Side-chain substitutions in a minibinder against bacterial sortase

Target, sortase: MKINKVSKKEQLMSIENLAYQIWYEHYTPIIGEYQVAYMLKKFQSVEAMTEQIKNGFLYFLILDDNVPLGYMSVEPLHDTLFLSKFYVTEAERGKGYGRKMIAYLEALAQKKDLNKISLTVNKYNRESIAMYEKVGFVISGSVVKDIGEGFVMDDYQMEKLL

Starting binder, 93 residues: EEEFFSNHEIANLFNNRAKQFRRMVREMEKYGFENSEEEQRLRAAFDRLAAAYEAHRGDERFPAEAAEDIYEKAREVFDLIVEFFEKHGPSLQ

The predicted pose of the binder on its target:
Amino acid sequence: MKINKVSKKEQLMSIENLAYQIWYEHYTPIIGEYQVAYMLKKFQSVEAMTEQIKNGFLYFLILDDNVPLGYMSVEPLHDTLFLSKFYVTEAERGKGYGRKMIAYLEALAQKKDLNKISLTVNKYNRESIAMYEKVGFVISGSVVKDIGEGFVMDDYQMEKLL
Amino acid sequence: EEEFFSNHEIANLFNNRAKQFRRMVREMEKYGFENSEEEQRLRAAFDRLAAAYEAHRGDERFPAEAAEDIYEKAREVFDLIVEFFEKHGPSLQ
């Protein structure tokens, strides 16, 4: 397994493809196809990710034998590493990649003198919540975010102290 | 050498986009867009993608330019799906 910090357009194109696959398969039954399409364009297009990187986000592509299998994005904020995106393809889930990815982020946060990793996760995404709990995150609150066009994100906030 | 996409990644891209295309055609027809300009544009974009993919299917390795062309054509299909929902999505609810 290899974790590469994104520095090339081609890596963002791979992440866009992963997001398209993962979000359509996982979220369409939960929030509907229109909301999935809207969010993919707004947050996970090459153009959107390029703008996020300019604004301080870091993106990482996860590969095994040079085959993309996941991605994650983080935003360093004051004393916190905010985990914005954290995805593994369905075929590769349950193989320990998530734990290795979190260990990488812990090392990154410590190198930057940050005190915790935090995230928000849709409360209906029970599989992800269970995985985060297994790697030491705890639910610390709830948040509702208006993401435009009448759509909202109804999420738990989770944290892991370092 | 770093490749744009591996053969496996290109095949997955095409197969996933084909599934999305078929689903989108069903949604368009469900909501009265059968034989519409929107459906015709989407079908034409998918036909271009399929032709680009089929020109190289079975090759030992996709040339970098072919892989990039397939990606851009697949993106065109996605962009039309998003365009449809942006234009018509609220009225379909």
């Amino acid at each position: 397994m290899k974790i590469n910090k994104v520095s090339k357009k081609e890596q963002l194109m791979s992440i866009e493809n992963l997001a398209y696959q993962i979000w359509y398969e996982h979220y369409t039954p939960i929030i509907g196809e229109y909301q999935v399409a809207y969010m993919l364009k707004k947050f996970q297009s090459v153009e959107a990710m390029t703008e996020q990187i300019k604004n301080g986000f870091l993106y990482f592509l996860i590969l095994d034998d040079n085959v993309p299998l996941g991605y994650m994005s983080v935003e360093p904020l004051h004393d916190t590493l905010f985990l914005s995106k954290f995805y593994v393809t369905e075929a590769e889930r349950g193989k320990g990649y998530g734990r290795k990815m979190i260990a990488y982020l812990e090392a990154l946060a410590q190198k930057k003198d940050l005190n915790k990793i935090s995230l928000t996760v849709n409360k209906y995404n029970r599989e992800s919540i269970a995985m985060y709990e297994k790697v030491g995150f705890v639910i610390s609150g709830s948040v509702v975010k208006d993401i435009g066009e009448g759509f909202v994100m109804d999420d738990y906030q989770m944290e892991k102290l370092l | 050498e770093e490749e744009f996409f591996s053969n496996h990644e290109i095949a997955n891209l095409f197969n996933n986009r084909a599934k999305q295309f078929r689903r989108m055609v069903r949604e368009m027809e469900k909501y009265g867009f059968e034989n519409s300009e929107e459906e015709q544009r989407l079908r034409a974009a998918f036909d271009r993608l399929a032709a680009a993919y089929e020109a190289h299917r079975g090759d030992e390795r996709f040339p970098a330019e072919a892989a990039e062309d397939i990606y851009e054509k697949a993106r065109e299909v996605f962009d039309l799906i998003v365009e449809f929902f942006e234009k018509h999505g609220p009225s379909l609810q």

The binder's first and third helices lie against a mostly helical site. There the target presents Met13, Asn17, Tyr20, Tyr24, Tyr34, Ala37 and Leu40, bordered by the charged Glu16, Glu33 and Lys41. All structures and outcomes here are computed from models of the interface, not measured. Each design is compared with the template, the best design up to that point. Substituted residues are always the binder's, and the residues they contact are the target's.

Leu13→His with Phe85→Tyr is predicted to be very harmful. In the template, Leu13 rests on target Asn17, and Phe85 on Glu33, Tyr34 and Ala37. Both replacements add polarity, but the complex cannot be modelled reliably, so neither can be singled out.

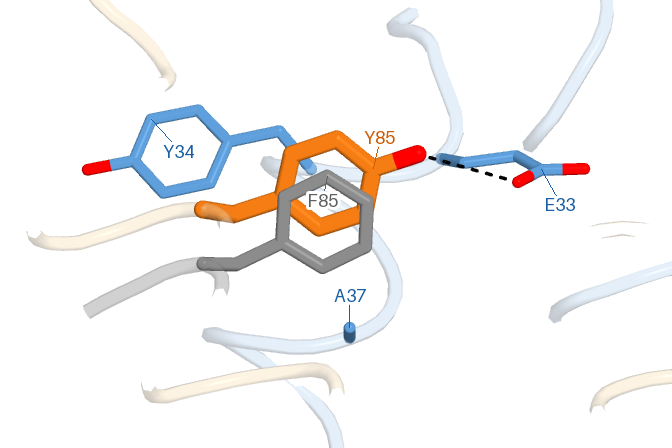
Phe85→Tyr near Glu33, Tyr34 and Ala37, with the old side chain gray, the new one orange and target residues blue. These views use one predicted model apiece and draw its polar contacts as dashes; the text goes by what most predictions agree on, which may be fewer bonds.

Tyr71→His with Phe85→Ala is also predicted to be very harmful. Tyr71 touches target Met13 and hydrogen-bonds to Glu16. Shrinking both aromatic side chains may remove too much packing, though no dependable model emerges to show this.

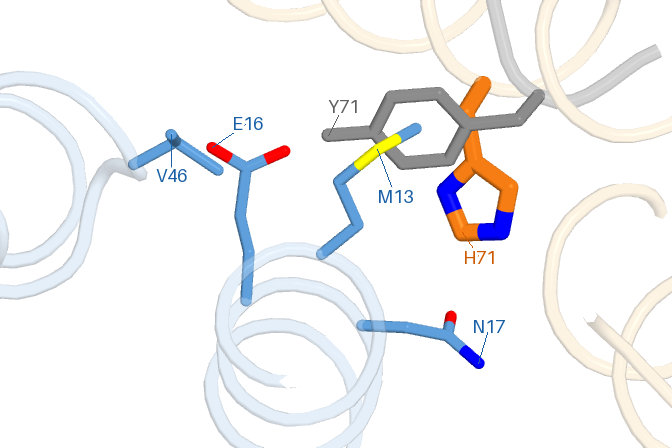
Tyr71→His beside target Met13, Glu16, Asn17 and Val46.

Phe85→Tyr alone is predicted to be harmless, and the template stays as it is. The ring keeps target Glu33 and Tyr34 while losing Ala37. This tolerance points to His13 as the likelier problem in the first design.

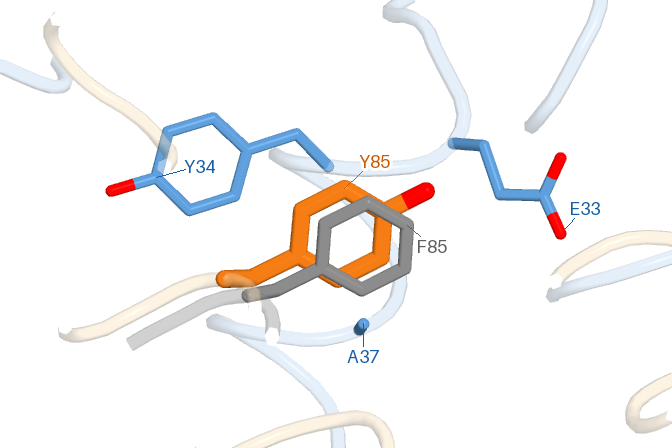
Phe85→Tyr beside target Glu33, Tyr34 and Ala37.

For Arg17→Ile, the prediction is severe harm. Arg17 lies against target Tyr20, which a short, branched, nonpolar side chain may cover poorly. The binder's placement becomes too uncertain to check this.

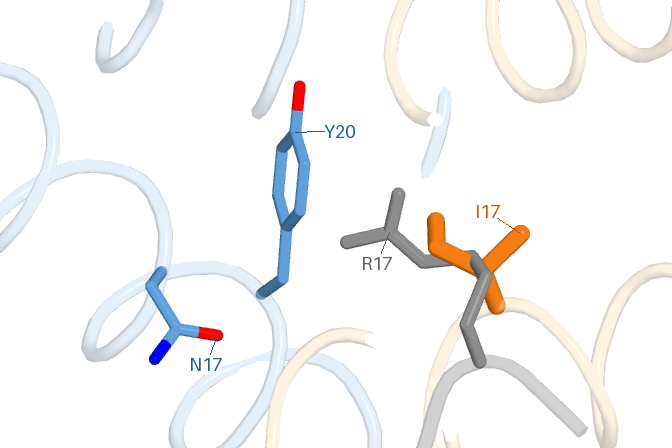
Arg17→Ile near target Asn17 and Tyr20.

Arg17→His with Val82→Leu is predicted to be helpful, and this design becomes the template. His17 maintains the contact with target Tyr20. Where Val82 reaches only Lys41, the longer leucine also meets Tyr34, Ala37 and Tyr38, and a repulsion between binder Glu27 and target Glu33 disappears. Fuller hydrophobic packing is a plausible cause, but the substitutions are not tested separately.

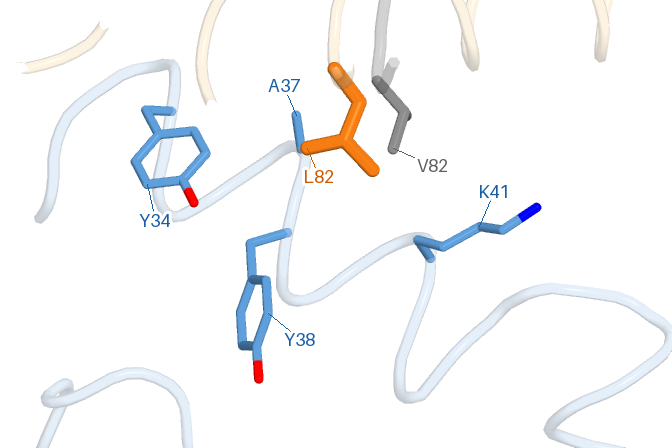
Val82→Leu among target Tyr34, Ala37, Tyr38 and Lys41.

Phe78→His is predicted to be helpful and is carried forward. Both rings touch target Tyr20, Ala37 and Leu40, but histidine exchanges Lys41 for Tyr24 and hydrogen-bonds to the Ala37 backbone. A compact ring with a polar nitrogen seems to suit this spot, since it can both pack and bond.

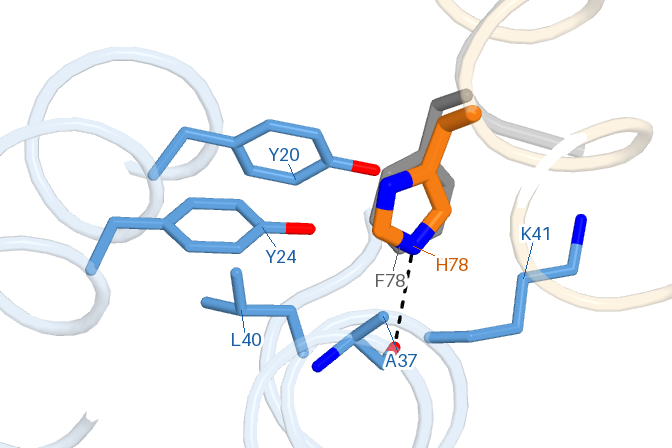
Phe78→His among target Tyr20, Tyr24, Ala37, Leu40 and Lys41.

His78→Trp is very harmful in the prediction. The larger ring retains target Tyr20 and Leu40 and reaches Glu16 and Lys41, but gives up Tyr24 and Ala37, including the backbone hydrogen bond. It is probably too bulky to sit where histidine does.

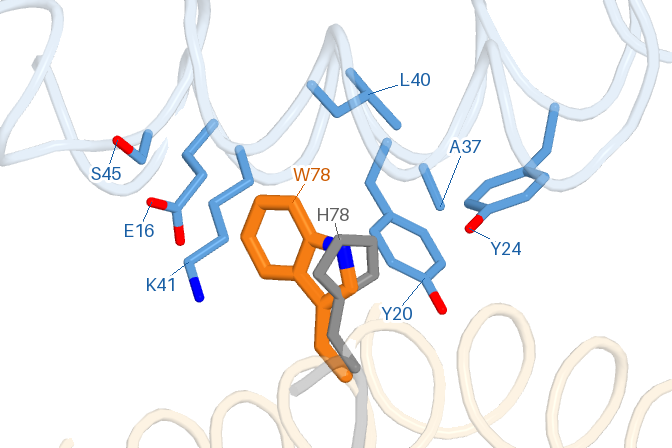
His78→Trp with target Glu16, Tyr20, Tyr24, Ala37, Leu40 and Lys41.

Together, His17→Tyr and Glu86→Pro are predicted to be highly harmful. The original residues contact target Tyr20 and Tyr34, respectively, and the new design yields no trustworthy arrangement. Proline lacks a backbone amide hydrogen and may distort the third helix, although the tyrosine could also contribute.

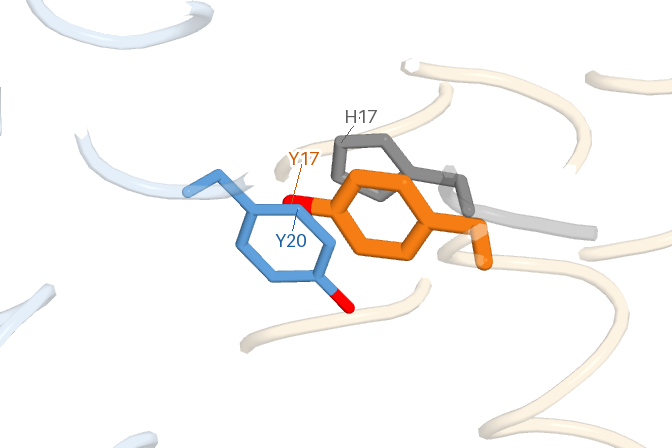
His17→Tyr near target Tyr20.

Arg75→Asn with Leu82→Phe is likewise predicted to do great harm. Asparagine cannot reproduce the salt bridge from Arg75 to target Glu16, and phenylalanine may crowd the space that leucine fills. Without a reliable model of the complex, both explanations are tentative.

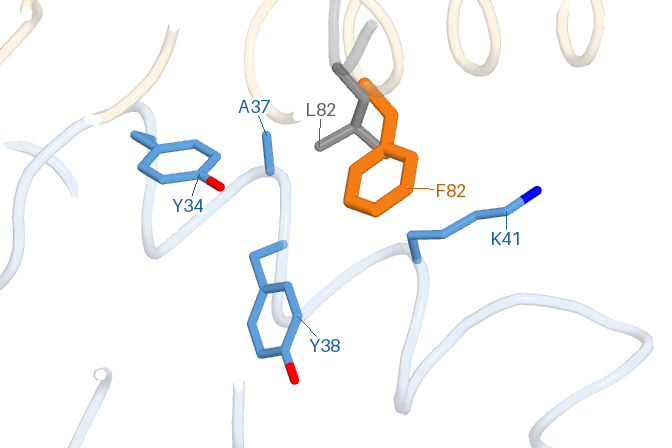
Leu82→Phe near target Tyr34, Ala37, Tyr38 and Lys41.

Gly89→Arg, predicted to be helpful, enters the template. Glycine has no lasting contact with the target, whereas arginine lies along Tyr34 and forms a salt bridge with Glu149 in a loop. Its long chain and charged tip appear to extend the interface at the end of the third helix.

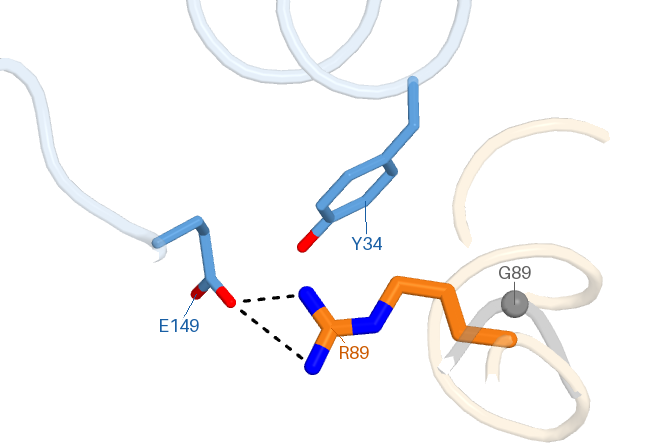
Gly89→Arg beside target Tyr34 and Glu149.

Asn16→Val is predicted to be harmful. Valine still touches target Tyr20 and Gln21, but Tyr20 loses its contact with binder Gln20 and a hydrogen bond that binder His17 makes in the current template. Binder His78 gains a bond to target Tyr24, evidently without compensating. The branched side chain may shift how the first helix sits.

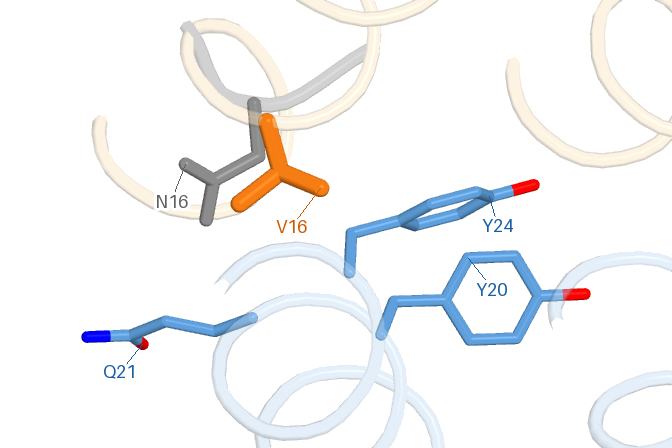
Asn16→Val beside target Tyr20, Gln21 and Tyr24.

The pair His17→Trp and Arg75→Ala is harmful according to the prediction. Tryptophan touches target Tyr20 without histidine's hydrogen bond, and alanine abandons the salt bridge to Glu16. Binder Asn16 and Gln20 also part from target Tyr20. Either substitution could account for the decline.

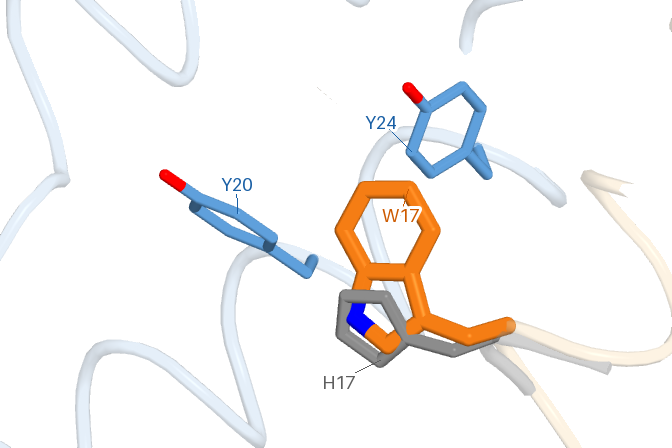
His17→Trp beside target Tyr20 and Tyr24.

The reversion His78→Phe is predicted to be strongly harmful. Phenylalanine again touches target Lys41 in place of Tyr24 and cannot hydrogen-bond to the Ala37 backbone. Binder His17 also loses its bond to Tyr20. This supports the inference that position 78 needs polarity as well as a ring.

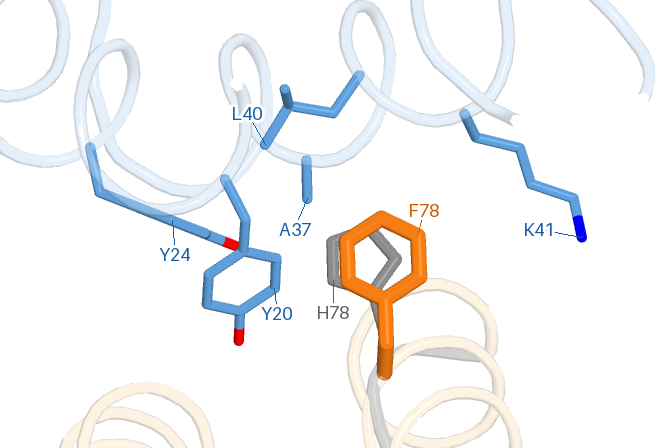
His78→Phe among target Tyr20, Tyr24, Ala37, Leu40 and Lys41.

Leu82→Phe on its own is predicted to be very harmful. The ring keeps target Ala37, Tyr38 and Lys41 but loses Tyr34. Hydrogen bonds from binder Glu9, His17 and Tyr71 vanish too, suggesting that the extra bulk displaces the whole binder. This could suffice to explain the earlier result with Asn75.

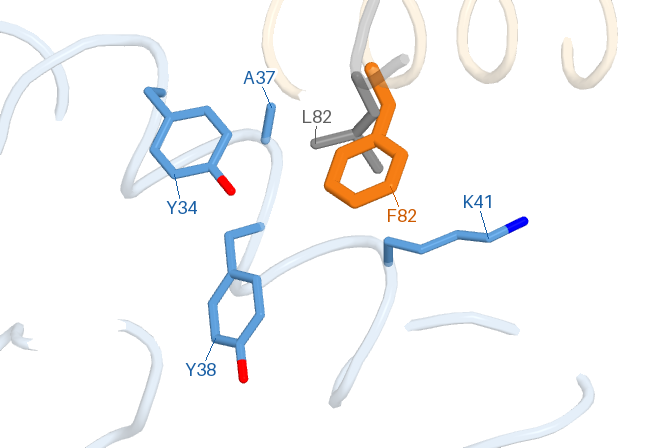
Leu82→Phe among target Tyr34, Ala37, Tyr38 and Lys41.

Leu13→His with Asn16→Val is predicted to be very harmful, more so than Val16 alone. His13 adds hydrogen bonds to target Asn17, and Val16 keeps Tyr20 and Gln21. However, binder His17 again loses its bond to Tyr20, binder Arg75 no longer packs against Glu16, and binder Glu86 approaches the like-charged Glu149. The new bonds apparently do not offset these changes, in keeping with the earlier suspicion about His13.

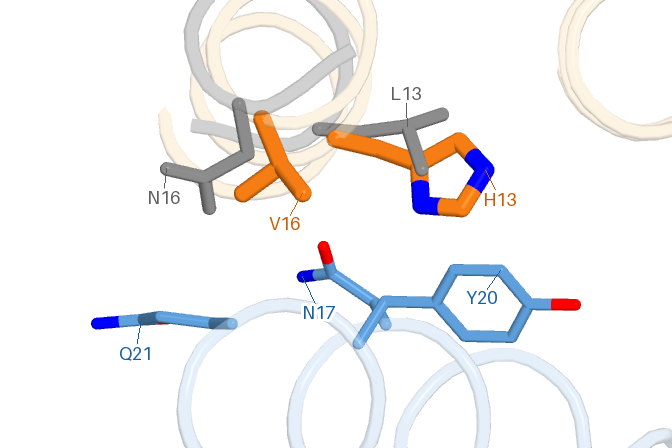
Leu13→His and Asn16→Val beside target Asn17, Tyr20 and Gln21.

Serious harm is predicted for Glu9→Gln with His78→Arg. Gln9 keeps target Pro68 but loses the hydrogen bonds to Ser14 and Asn17. Arg78 stays on Tyr20 and forms a salt bridge with Glu16, leaving Tyr24, Ala37 and Leu40. Both positions lose contacts, so the blame cannot be apportioned.

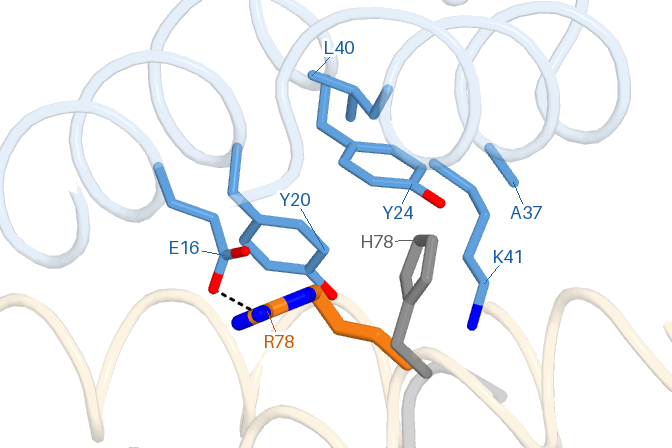
His78→Arg with target Glu16, Tyr20, Tyr24, Ala37, Leu40 and Lys41.

Ala64→Leu with Phe85→Tyr is predicted to be helpful, and both join the template. Leu64 only grazes target Glu10, where alanine has no steady contact. Tyr85 preserves the packing on Glu33 and Tyr34 and now hydrogen-bonds to Glu33. Binder Glu68 also trades a repulsion with target Glu10 for a salt bridge with Lys9. Because Tyr85 alone makes no difference in the starting binder, the gain may depend on Leu64 or on the intervening substitutions.

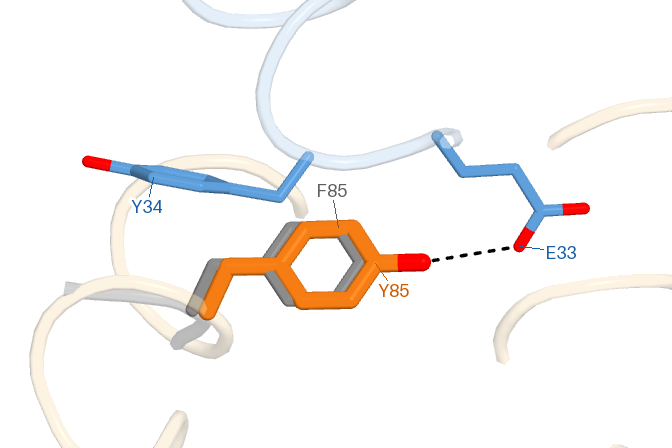
Phe85→Tyr beside target Glu33 and Tyr34.

Phe5→Lys, in the binder's N-terminal loop, is predicted to be harmful. Lysine keeps the contacts with target Glu10 and Met13 and adds hydrogen bonds to Ser14 and the Glu10 backbone, but binder Glu68 loses its salt bridge to target Lys9. Exposed hydrogen bonds may be a poor exchange for that bridge and an aromatic ring against methionine.

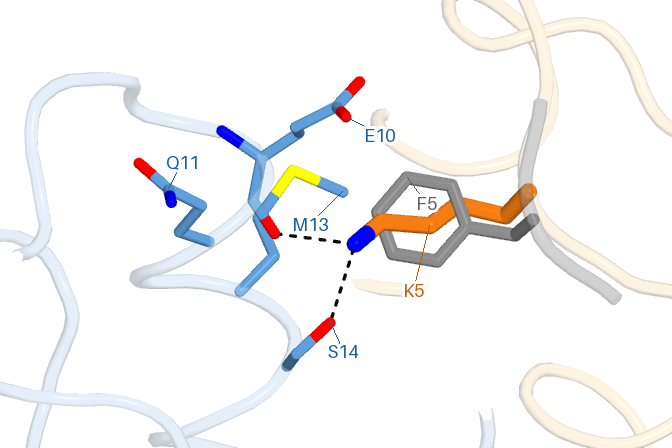
Phe5→Lys beside target Glu10, Gln11, Met13 and Ser14.

The best design carries Arg17→His, Ala64→Leu, Phe78→His, Val82→Leu, Phe85→Tyr and Gly89→Arg. It is predicted to be far better than the starting binder, and its interface is modelled with confidence.

Final binder: EEEFFSNHEIANLFNNHAKQFRRMVREMEKYGFENSEEEQRLRAAFDRLAAAYEAHRGDERFPLEAAEDIYEKAREVHDLILEFYEKHRPSLQ

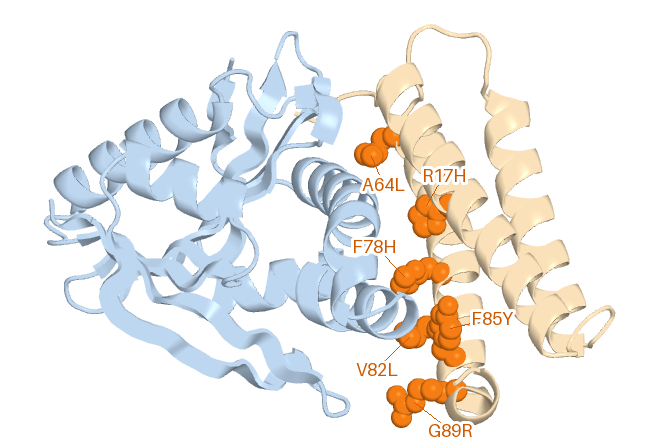
The final complex, with the target pale blue, the binder pale orange and side chains that differ from the start as orange spheres.

Against this target, the predictions favor closely fitting side chains on the binder's third helix. Position 78 prefers histidine, which packs among target Tyr20, Tyr24 and Leu40 and bonds to the Ala37 backbone. Position 82 suits leucine, between target Tyr34, Ala37, Tyr38 and Lys41, and position 89 benefits from an arginine that reaches Glu149. Tyr85, Leu64 and His17 belong to favored combinations, while Tyr71 and Arg75 appear worth keeping, although they are only replaced alongside other residues.

Toward the binder's N-terminus, the predictions favor an aromatic Phe5 against target Met13, a nonpolar Leu13 against Asn17, and polar residues at 16 and 17 around Tyr20. They disfavor phenylalanine or tryptophan at 78, phenylalanine at 82, branched nonpolar residues at 16 and 17, and added hydrogen bonds that come at the expense of existing contacts.